# What does IFT25 ask of a minibinder?

The starting design is a 65-residue minibinder that lays its third helix across strands and loops of its target, intraflagellar transport protein 25 homolog (IFT25).

Starting binder: VLERLLRRLRRVFARLPREPEGFTLEEVERRLRRAASSSSSSDEDLERALDAYIAGILSAASRQQ

Target: MVTRDEEKEGLVGWAGPFSQELVVVRMQDIALSANGAQIVMVSSQHENFPANNMIDGKLNTFWSTTGLYPQSFVLALPNITTVENITFYSYNVKRLTTEKSSESEPMEFKPYAEIDLQATDGSLQKVTFGNERNEARYLRFIIETGHDHFCAVYKVQVKSRLSYTTSSSLTRNILQPLFLAQIPVWGCAS

Backbone model:
């Protein structure tokens, strides 16, 4: 699978080649449908501009609202995770309220953030917000008001920190490729 | 670029039986011209803005059917 090398794998804050154990920290966008995210509720949509356009990873597709404010949607993350930050790409959004839930169903939402976005003349609005240690399974986005009677949301990005520990560089190579046999006769042969 | 986008916008309105609620050709053209005169807007930004307005126009037209 080629996508593995294309994802940014960041050895953030640790680059010691001498360590017996390596901590790998990866910032990953978990709000992609390819990664198992889903839009599980949307207040309105036009069939040509559906809510899934917000999680396809593209900035040239969008969800467009078809009714009066407030407008909302619920994003299901692939699993309960710690949300590092959220980036919201939009047009004509004025006030955005976000809520979170760590329940197994999209219920019992609690406050997360309230953001006021300035109008733009043609450029995308882009806001990044959030604080560390917020676990969530679901995120609810509520567009309370807009700068026009409709708005568009181009992309929702949710960054989560992934970390794991490896022993030695050899272990990393063996785990990754699942490749052909190694020549060395293992001392613990099974 | 602005003139091409205005032609595209006019074609969208011409295919509608009437102007949908909340949209007039004059107001959308005015907004697009304002965006085009902004030093912070690129040609890509203008195209994106038009795409969003067309989506809003089509959505409003669908509700009135």
């Amino acid at each position: 699978m080629v996508t593995r090398d294309e994802e940014k794998e960041g050895l953030v804050g640790w680059a010691g080649p001498f360590s017996q154990e390596l901590v790998v920290v990866r910032m990953q966008d978990i709000a992609l449908s390819a990664n198992g995210a889903q839009i599980v509720m949307v207040s309105s949509q036009h069939e040509n501009f559906p809510a899934n356009n917000m999680i396809d990873g593209k900035l040239n597709t969008f969800w467009s609202t078809t009714g009066l404010y407030p407008q909302s949607f619920v994003l299901a993350l692939p699993n309960i995770t710690t949300v590092e930050n959220i980036t919201f790409y939009s047009y004509n959004v004025k006030r955005l309220t976000t809520e979170k839930s760590s329940e197994s169903e999209p219920m019992e939402f609690k406050p997360y953030a309230e953001i006021d976005l300035q109008a733009t003349d043609g450029s995308l609005q882009k806001v990044t917000f959030g604080n560390e240690r917020n676990e969530a399974r679901y995120l609810r986005f509520i567009i309370e008001t807009g700068h026009d009677h409709f708005c568009a949301v181009y992309k929702v990005q949710v960054k989560s920190r992934l970390s794991y520990t490896t022993s030695s560089s050899l272990t990393r190579n063996i785990l990754q490729p699942l490749f052909l046999a190694q020549i060395p006769v293992w001392g613990c042969a099974s | 670029v602005l003139e091409r986008l205005l032609r595209r916008l006019r074609r969208v309105f011409a295919r509608l039986p009437r102007e949908p609620e909340g949209f007039t050709l004059e107001e959308v053209e005015r907004r697009l011209r304002r965006a085009a005169s902004s030093s912070s807007s690129s040609d890509e930004d203008l195209e994106r803005a038009l795409d969003a307005y067309i989506a809003g126009i089509l959505s409003a037209a669908s509700r009135q059917q």

Along helix 3, binder Arg48 rests on target Leu124 and Tyr154, Ala49 and Ala52 sit against target Tyr91, and Tyr53 reaches target Asp148 and Phe150. Further on, binder Ala55 meets target Phe49 and Phe62. Outside this helix, binder Phe23 lies against target His149 and Phe150, and binder Arg31 forms a salt bridge with target Asp148.

Every structure and effect on binding here is computed, so each is a plausible guess and none is a measurement. Each variant is built on the best design so far, the incumbent, and compared with it. Substitutions are always in the binder.

## Ala52→Ile and Gly56→Arg

What happens when two small residues on helix 3 grow together? With Ala52→Ile and Gly56→Arg, the variant ranks worse. Ala52 originally leans on target Tyr91, but now the binder cannot be placed reliably. Crowding is a plausible cause, though neither substitution can be singled out.

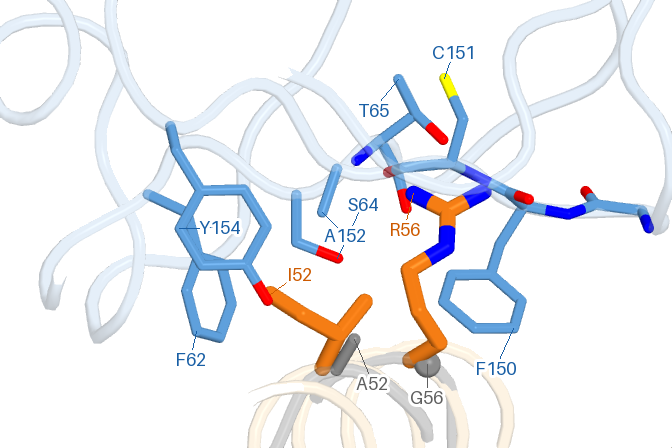
Ala52→Ile and Gly56→Arg laid onto the earlier pose near target Phe62, Ser64 and Phe150, with old side chains gray, new ones orange and target residues blue. Each close-up shows one of several predicted models, with close polar atoms joined by dashes; a bond that most other predictions lack is treated as absent in the text.

## Ala52→Pro

How does Ala52→Pro fare? It comes out behind in the prediction. The alanine's fit against target Tyr91 gives way to an uncertain placement. Proline lacks the backbone NH that a helix uses for hydrogen bonding, so it may distort helix 3.

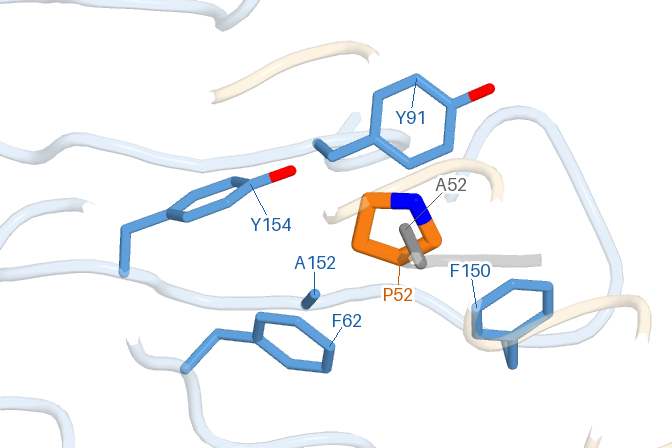
Ala52→Pro beside target Phe62, Tyr91 and Tyr154.

## Val1→Met and Ala49→Tyr

What follows from pairing Val1→Met, at the chain's tip, with Ala49→Tyr in helix 3? Predicted binding is greatly improved. Position 1 has no lasting contact with the target either way, while Tyr49 keeps alanine's contact with target Tyr91 and extends to Gly122.

Nearby, binder Ser41 gains a hydrogen bond to the backbone of target Asp121, Tyr53 gains one to target Asn92, and Arg48 settles against target Tyr91, although binder Ala35 and Asp45 give up some packing. The larger ring plausibly fills spare room, but the pair does not separate the two effects. Both substitutions are carried forward.

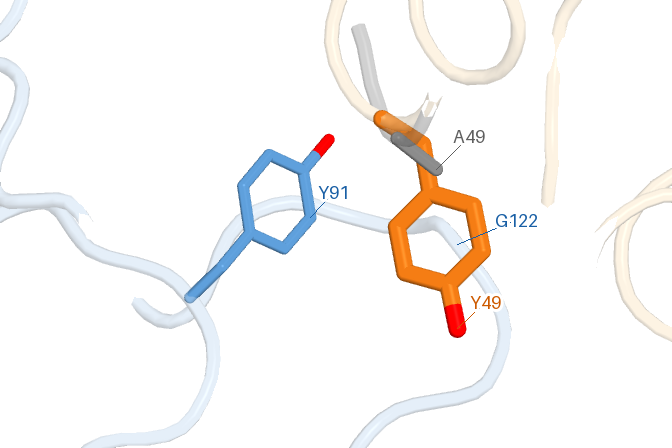
Ala49→Tyr with target Tyr91 and Gly122.

## Arg48→Glu and Ala55→Leu

Suppose helix 3 takes a charge reversal, Arg48→Glu, along with Ala55→Leu: where does it rank? Far worse than the incumbent. There, Arg48 hydrogen-bonds to the backbone of target Leu59 and lies against Tyr91, Leu124 and Tyr154, while Ala55 meets target Phe49 and Phe62. The variant has no dependable docked position, which could reflect the missing arginine, the added bulk or both.

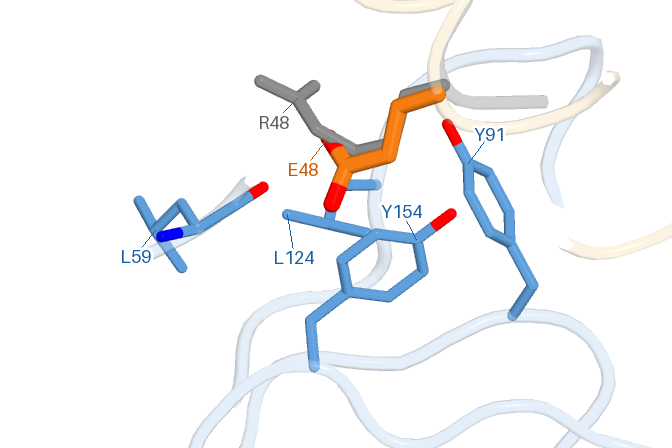
Arg48→Glu laid onto the earlier pose, with target Leu59, Tyr91, Leu124 and Tyr154.

## Tyr53→Leu

What does an aliphatic side chain do in place of this helix 3 aromatic? With Tyr53→Leu, the modelled interface deteriorates sharply. Tyrosine hydrogen-bonds to target Asn92 and Asp148 and presses against Phe150, whereas leucine only grazes Phe150. It seems to lack both the reach and the polar tip that this site favors.

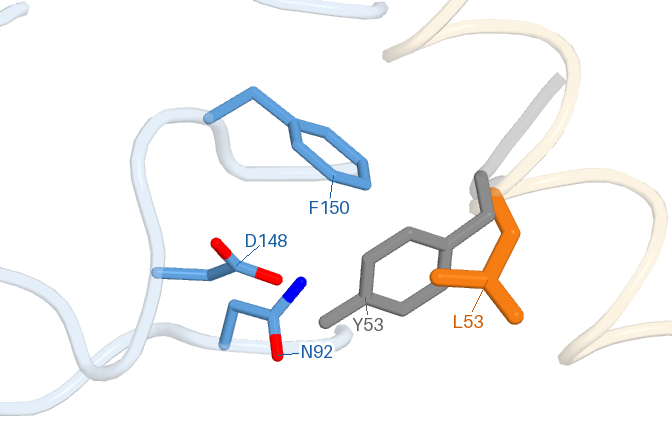
Tyr53→Leu with target Asn92, Asp148 and Phe150.

## Asp51→Leu

And if a helix 3 acid turns hydrophobic, as in Asp51→Leu? Predicted binding is reduced. Either residue lies against target Phe62, so leucine finds no new partner. Meanwhile, binder Arg34 loses a salt bridge to target Asp121, and Arg48 loses its hydrogen bond to target Leu59. The cost may therefore be indirect, through a shift in how the binder sits.

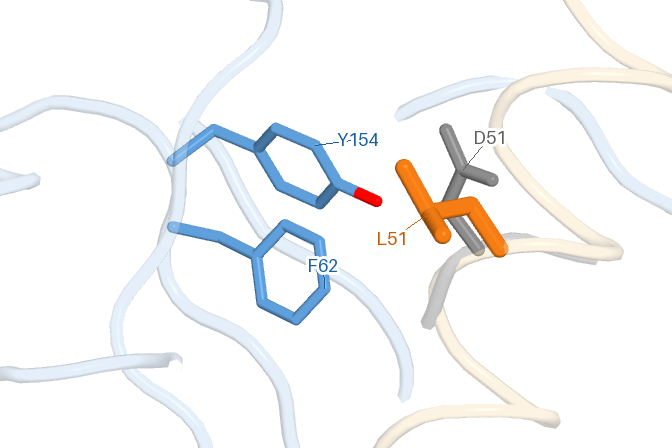
Asp51→Leu near target Phe62 and Tyr154.

## Arg48→Phe

How does an aromatic ring serve at position 48? Arg48→Phe comes out far behind. Phenylalanine keeps the contacts with target Tyr91 and Tyr154, including a backbone hydrogen bond to the latter, and adds Asn60. However, it loses target Leu124 and the bond to Leu59. Arginine's long stem and hydrogen-bonding tip apparently do a combined job that the ring cannot.

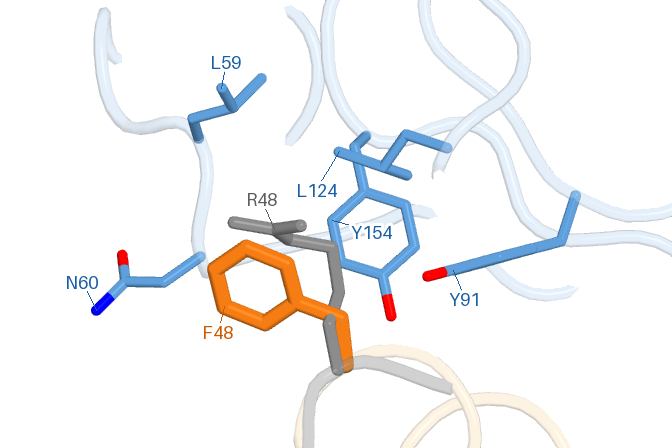
Arg48→Phe among target Leu59, Asn60, Tyr91, Leu124 and Tyr154.

## Ser38→Glu

What is the effect of adding a charge to the loop before helix 3? Ser38→Glu ranks worse. Serine only brushes target Asp121, while glutamate brings a negative charge close to that acid. Repulsion is the likely explanation, and it suggests that even a marginal position feels its neighbor's charge.

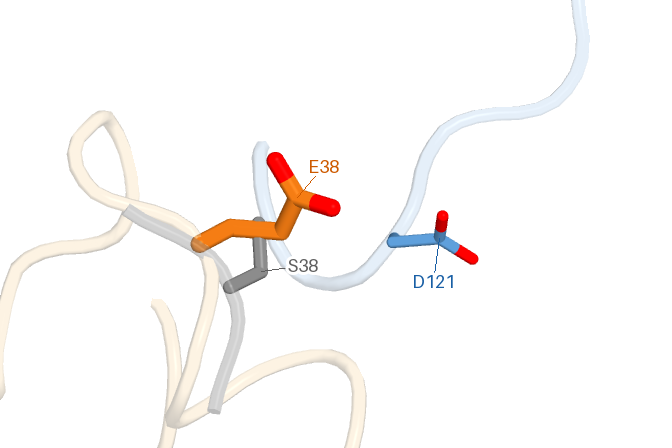
Ser38→Glu beside target Asp121.

## Ala52→Gly

What if position 52 shrinks? Ala52→Gly greatly reduces predicted binding. The methyl group that touches target Tyr91 is gone, and the binder's placement becomes uncertain. Glycine may both leave a gap and loosen the helix. Taken with the proline result, this suggests a preference for a small side chain that supports a helix.

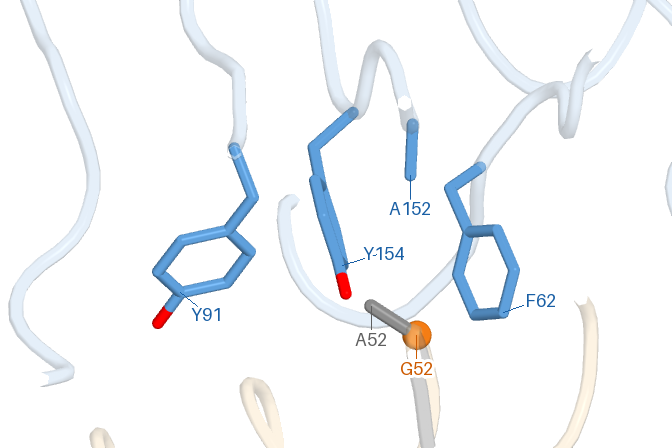
Ala52→Gly with target Phe62, Tyr91, Ala152 and Tyr154.

## Ser41→Ala

What comes of removing a hydroxyl from the loop before helix 3? With Ser41→Ala, the modelled interface improves. Serine's hydrogen bond to the backbone of target Asp121 is exchanged for alanine's packing against Gly122, and binder Arg48 now also nestles against target Leu59. A loop hydrogen bond competes with water, so a close nonpolar fit may be worth more. This variant becomes the incumbent.

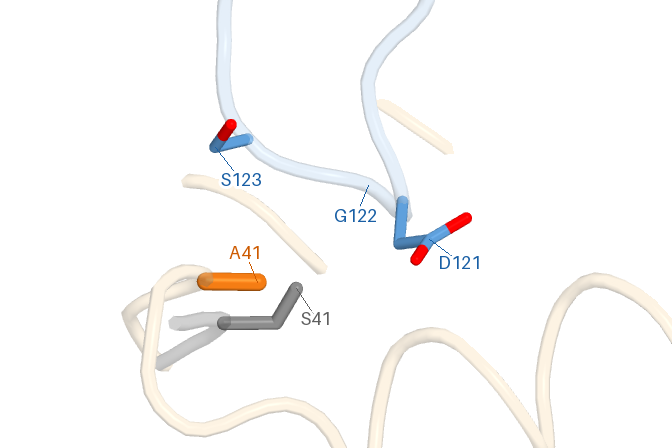
Ser41→Ala alongside target Asp121, Gly122 and Ser123.

## Tyr53→Trp

How does a larger aromatic compare at position 53? Tyr53→Trp ranks far worse. Tryptophan lies against target Asp148 and Phe150, and binder Ala52 regains contact with target Tyr91, but the hydrogen bonds to target Asn92 and Asp148 vanish. Leucine loses those same bonds, which points to tyrosine's hydroxyl as the important feature.

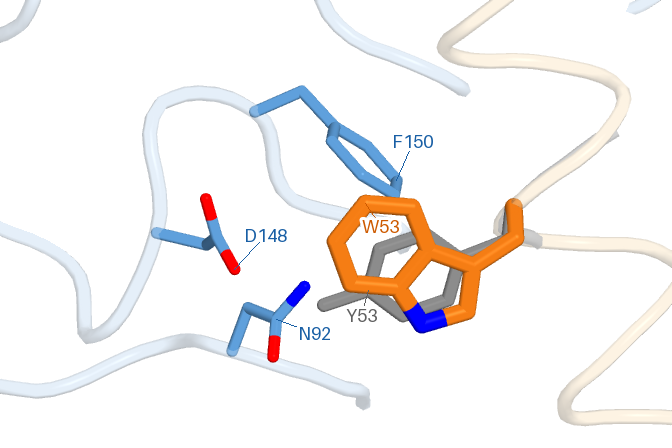
Tyr53→Trp with target Asn92, Asp148 and Phe150.

## Arg48→Leu and Tyr49→Asp

Where do the neighboring substitutions Arg48→Leu and Tyr49→Asp leave the design? Far behind in the prediction. The incumbent's pair spans target Leu59, Tyr91, Gly122, Leu124 and Tyr154, whereas the variant yields no trustworthy arrangement. The shorter side chains probably cover this patch poorly, although their shares of the loss are unknown.

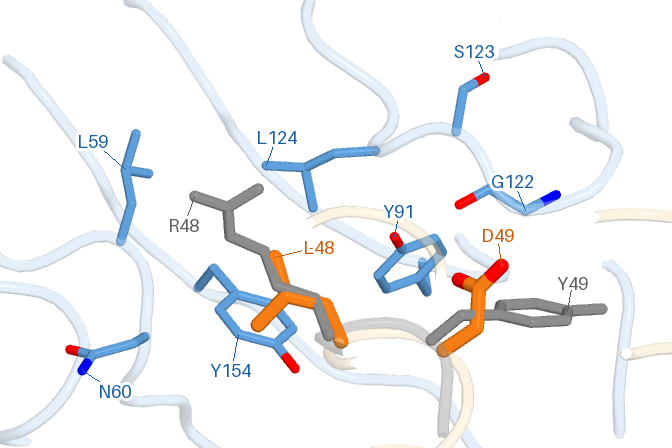
Arg48→Leu and Tyr49→Asp laid onto the earlier pose, near target Leu59, Tyr91, Gly122 and Tyr154.

## Arg48→Tyr

What about a ring with a polar tip at position 48? Under Arg48→Tyr, the modelled interface deteriorates severely. Like phenylalanine, tyrosine touches target Asn60, Tyr91 and Tyr154 but lets go of Leu59 and Leu124. Being able to donate a hydrogen bond seems insufficient without arginine's shape or charge.

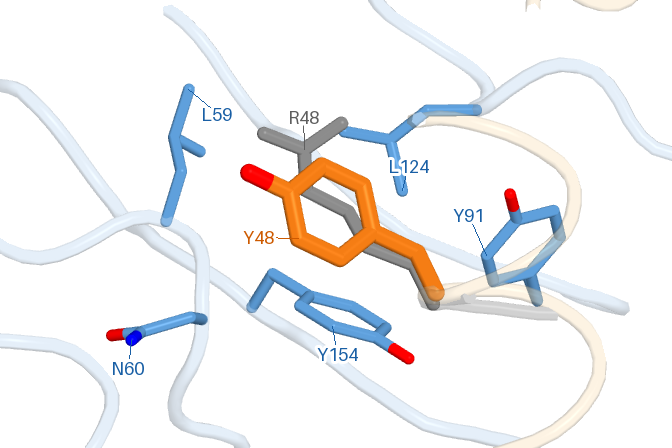
Arg48→Tyr among target Leu59, Asn60, Tyr91, Leu124 and Tyr154.

## Asp45→Gly

What happens when Asp45→Gly removes a side chain early in helix 3? Predicted binding is much reduced. Asp45 makes a backbone hydrogen bond with target Tyr91 and rests on Ser123, while glycine merely skims Tyr91 and Gly122. Binder Ala41 also parts from target Gly122, and Arg48 from target Leu59, though Ala52 gains contact with target Tyr91. Added flexibility may unsettle this whole end of the helix.

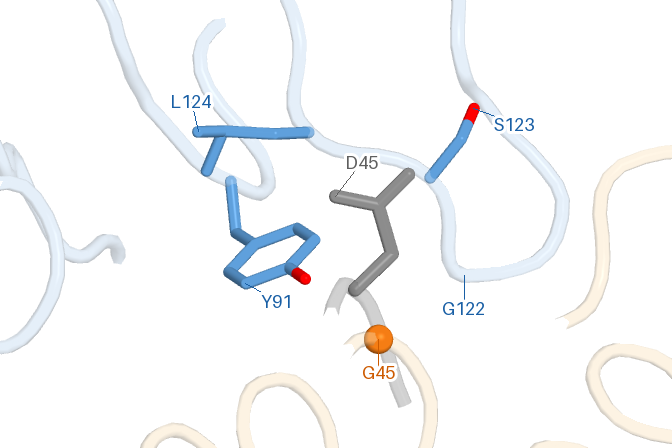
Asp45→Gly near target Tyr91, Gly122 and Ser123.

## Ala55→Gly

And how does glycine do further along the same helix? Ala55→Gly comes out ahead in the prediction. Alanine presses on target Phe49 and Phe62, whereas glycine makes only glancing contact with them and Ser64. Binder Ser59, however, gains a contact with target His46. Removing the methyl may let this stretch settle closer to the target, and the substitution is kept.

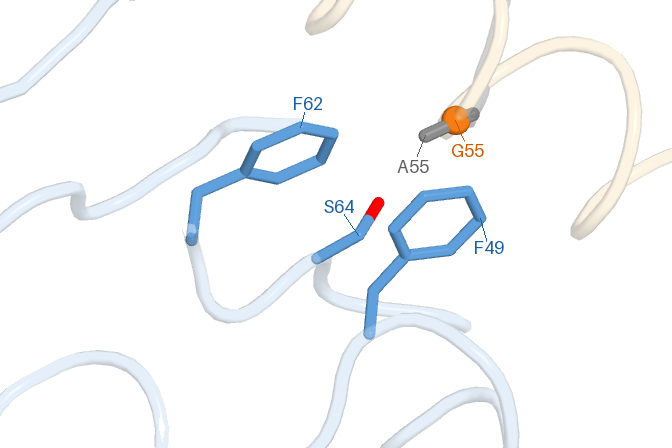
Ala55→Gly with target Phe49, Phe62 and Ser64.

## Gly55→Ala and Gly56→Ala

What if both adjacent glycines become alanine? With Gly55→Ala and Gly56→Ala, the variant ranks far worse. In the incumbent, the glycines lightly touch a surface formed by target Phe49, Phe62, Ser64 and Phe150. The variant docks differently, with Ala55 on target Tyr91 and Ser123, and Ala56 on target Tyr154. Since the previous incumbent holds the original pose with Ala55, the methyl at position 56 is the likely cause, perhaps for lack of room.

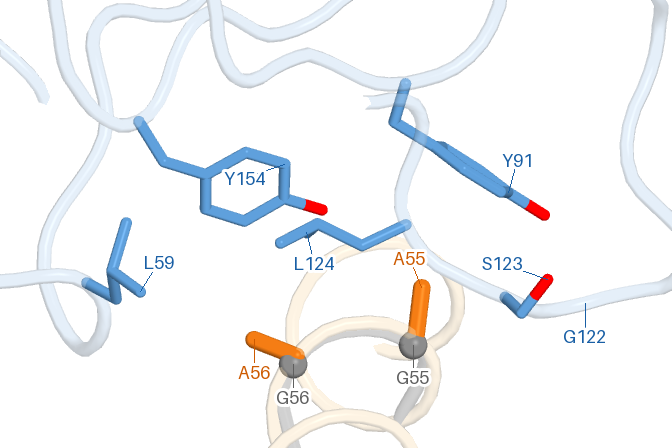
Gly55→Ala and Gly56→Ala, with the old binder laid onto the new pose near target Tyr91, Ser123 and Tyr154.

## Leu58→Asn

How does a polar side chain fare late in helix 3? Leu58→Asn falls far behind in the prediction. Leucine sits against target Phe49, while asparagine scarcely reaches that ring or His46. Binder Arg48 also loses its packing with target Leu59. The phenyl ring presumably favors a hydrophobic partner over a small amide.

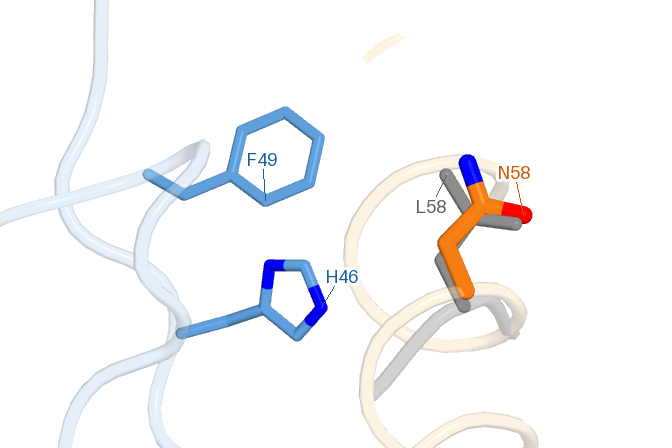
Leu58→Asn beside target His46 and Phe49.

## Tyr49→Asn

What does the same amide do at position 49? Tyr49→Asn strongly reduces predicted binding. Asparagine still touches target Tyr91 and Gly122, so its partners alone do not explain the drop. Binder Tyr53, though, loses its hydrogen bond to target Asn92. That bond first appears in the variant introducing Tyr49, suggesting that the ring helps position its neighbor one turn along.

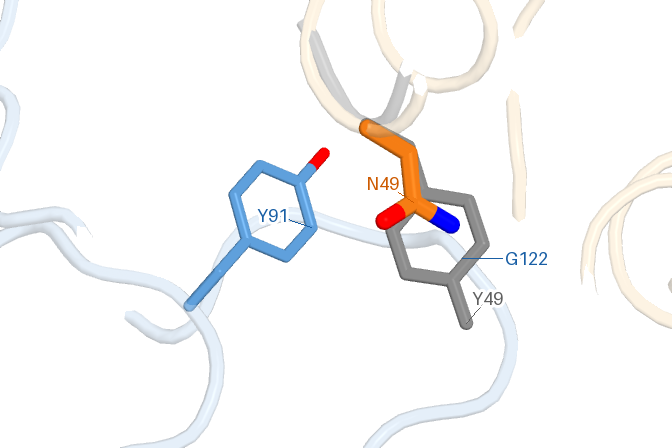
Tyr49→Asn with target Tyr91 and Gly122.

## What the target wants

The best design carries Val1→Met, Ser41→Ala, Ala49→Tyr and Ala55→Gly. It ranks far better than the start, and its interface is predicted with confidence.

Final binder: MLERLLRRLRRVFARLPREPEGFTLEEVERRLRRAASSSSASDEDLERYLDAYIGGILSAASRQQ

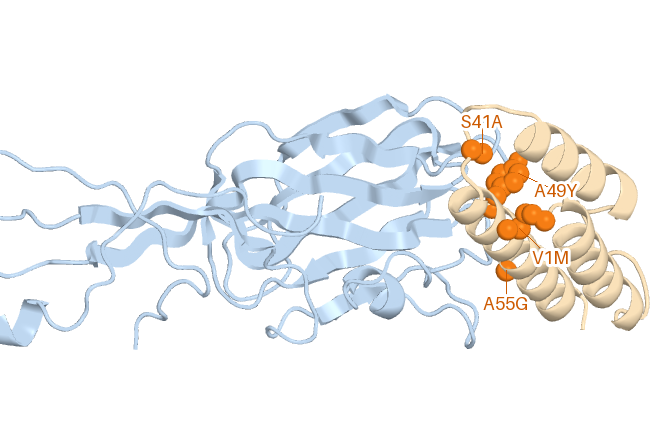
The whole final complex, with the target pale blue, the binder pale orange and side chains that differ from the start as orange spheres.

So which positions carry the interface? The predictions favor a helix 3 anchored by Arg48, which lies across target Tyr91, Leu124 and Tyr154 and bonds to the backbone of Leu59. They favor tyrosine at binder position 49, against target Tyr91 and Gly122, and at 53, hydrogen-bonded to target Asn92 and Asp148. Hydrophobic Leu58 suits target Phe49, and aspartate outranks the replacements tried at binder positions 45 and 51.

Around these anchors, the predictions prefer small binder residues: alanine at 41 and 52, and glycine at 55 and 56. Salt bridges from binder Arg31 to target Asp148 and from Arg34 to target Asp121 flank the helix, though no variant substitutes either arginine.

The predictions disfavor an acid at binder position 38 beside target Asp121, aromatic replacements for Arg48, loss of the Tyr53 hydroxyl, asparagine at 49 or 58, and proline at 52. Glycine has to be judged site by site, since it improves the modelled interface at 55 and costs it heavily at 45 and 52.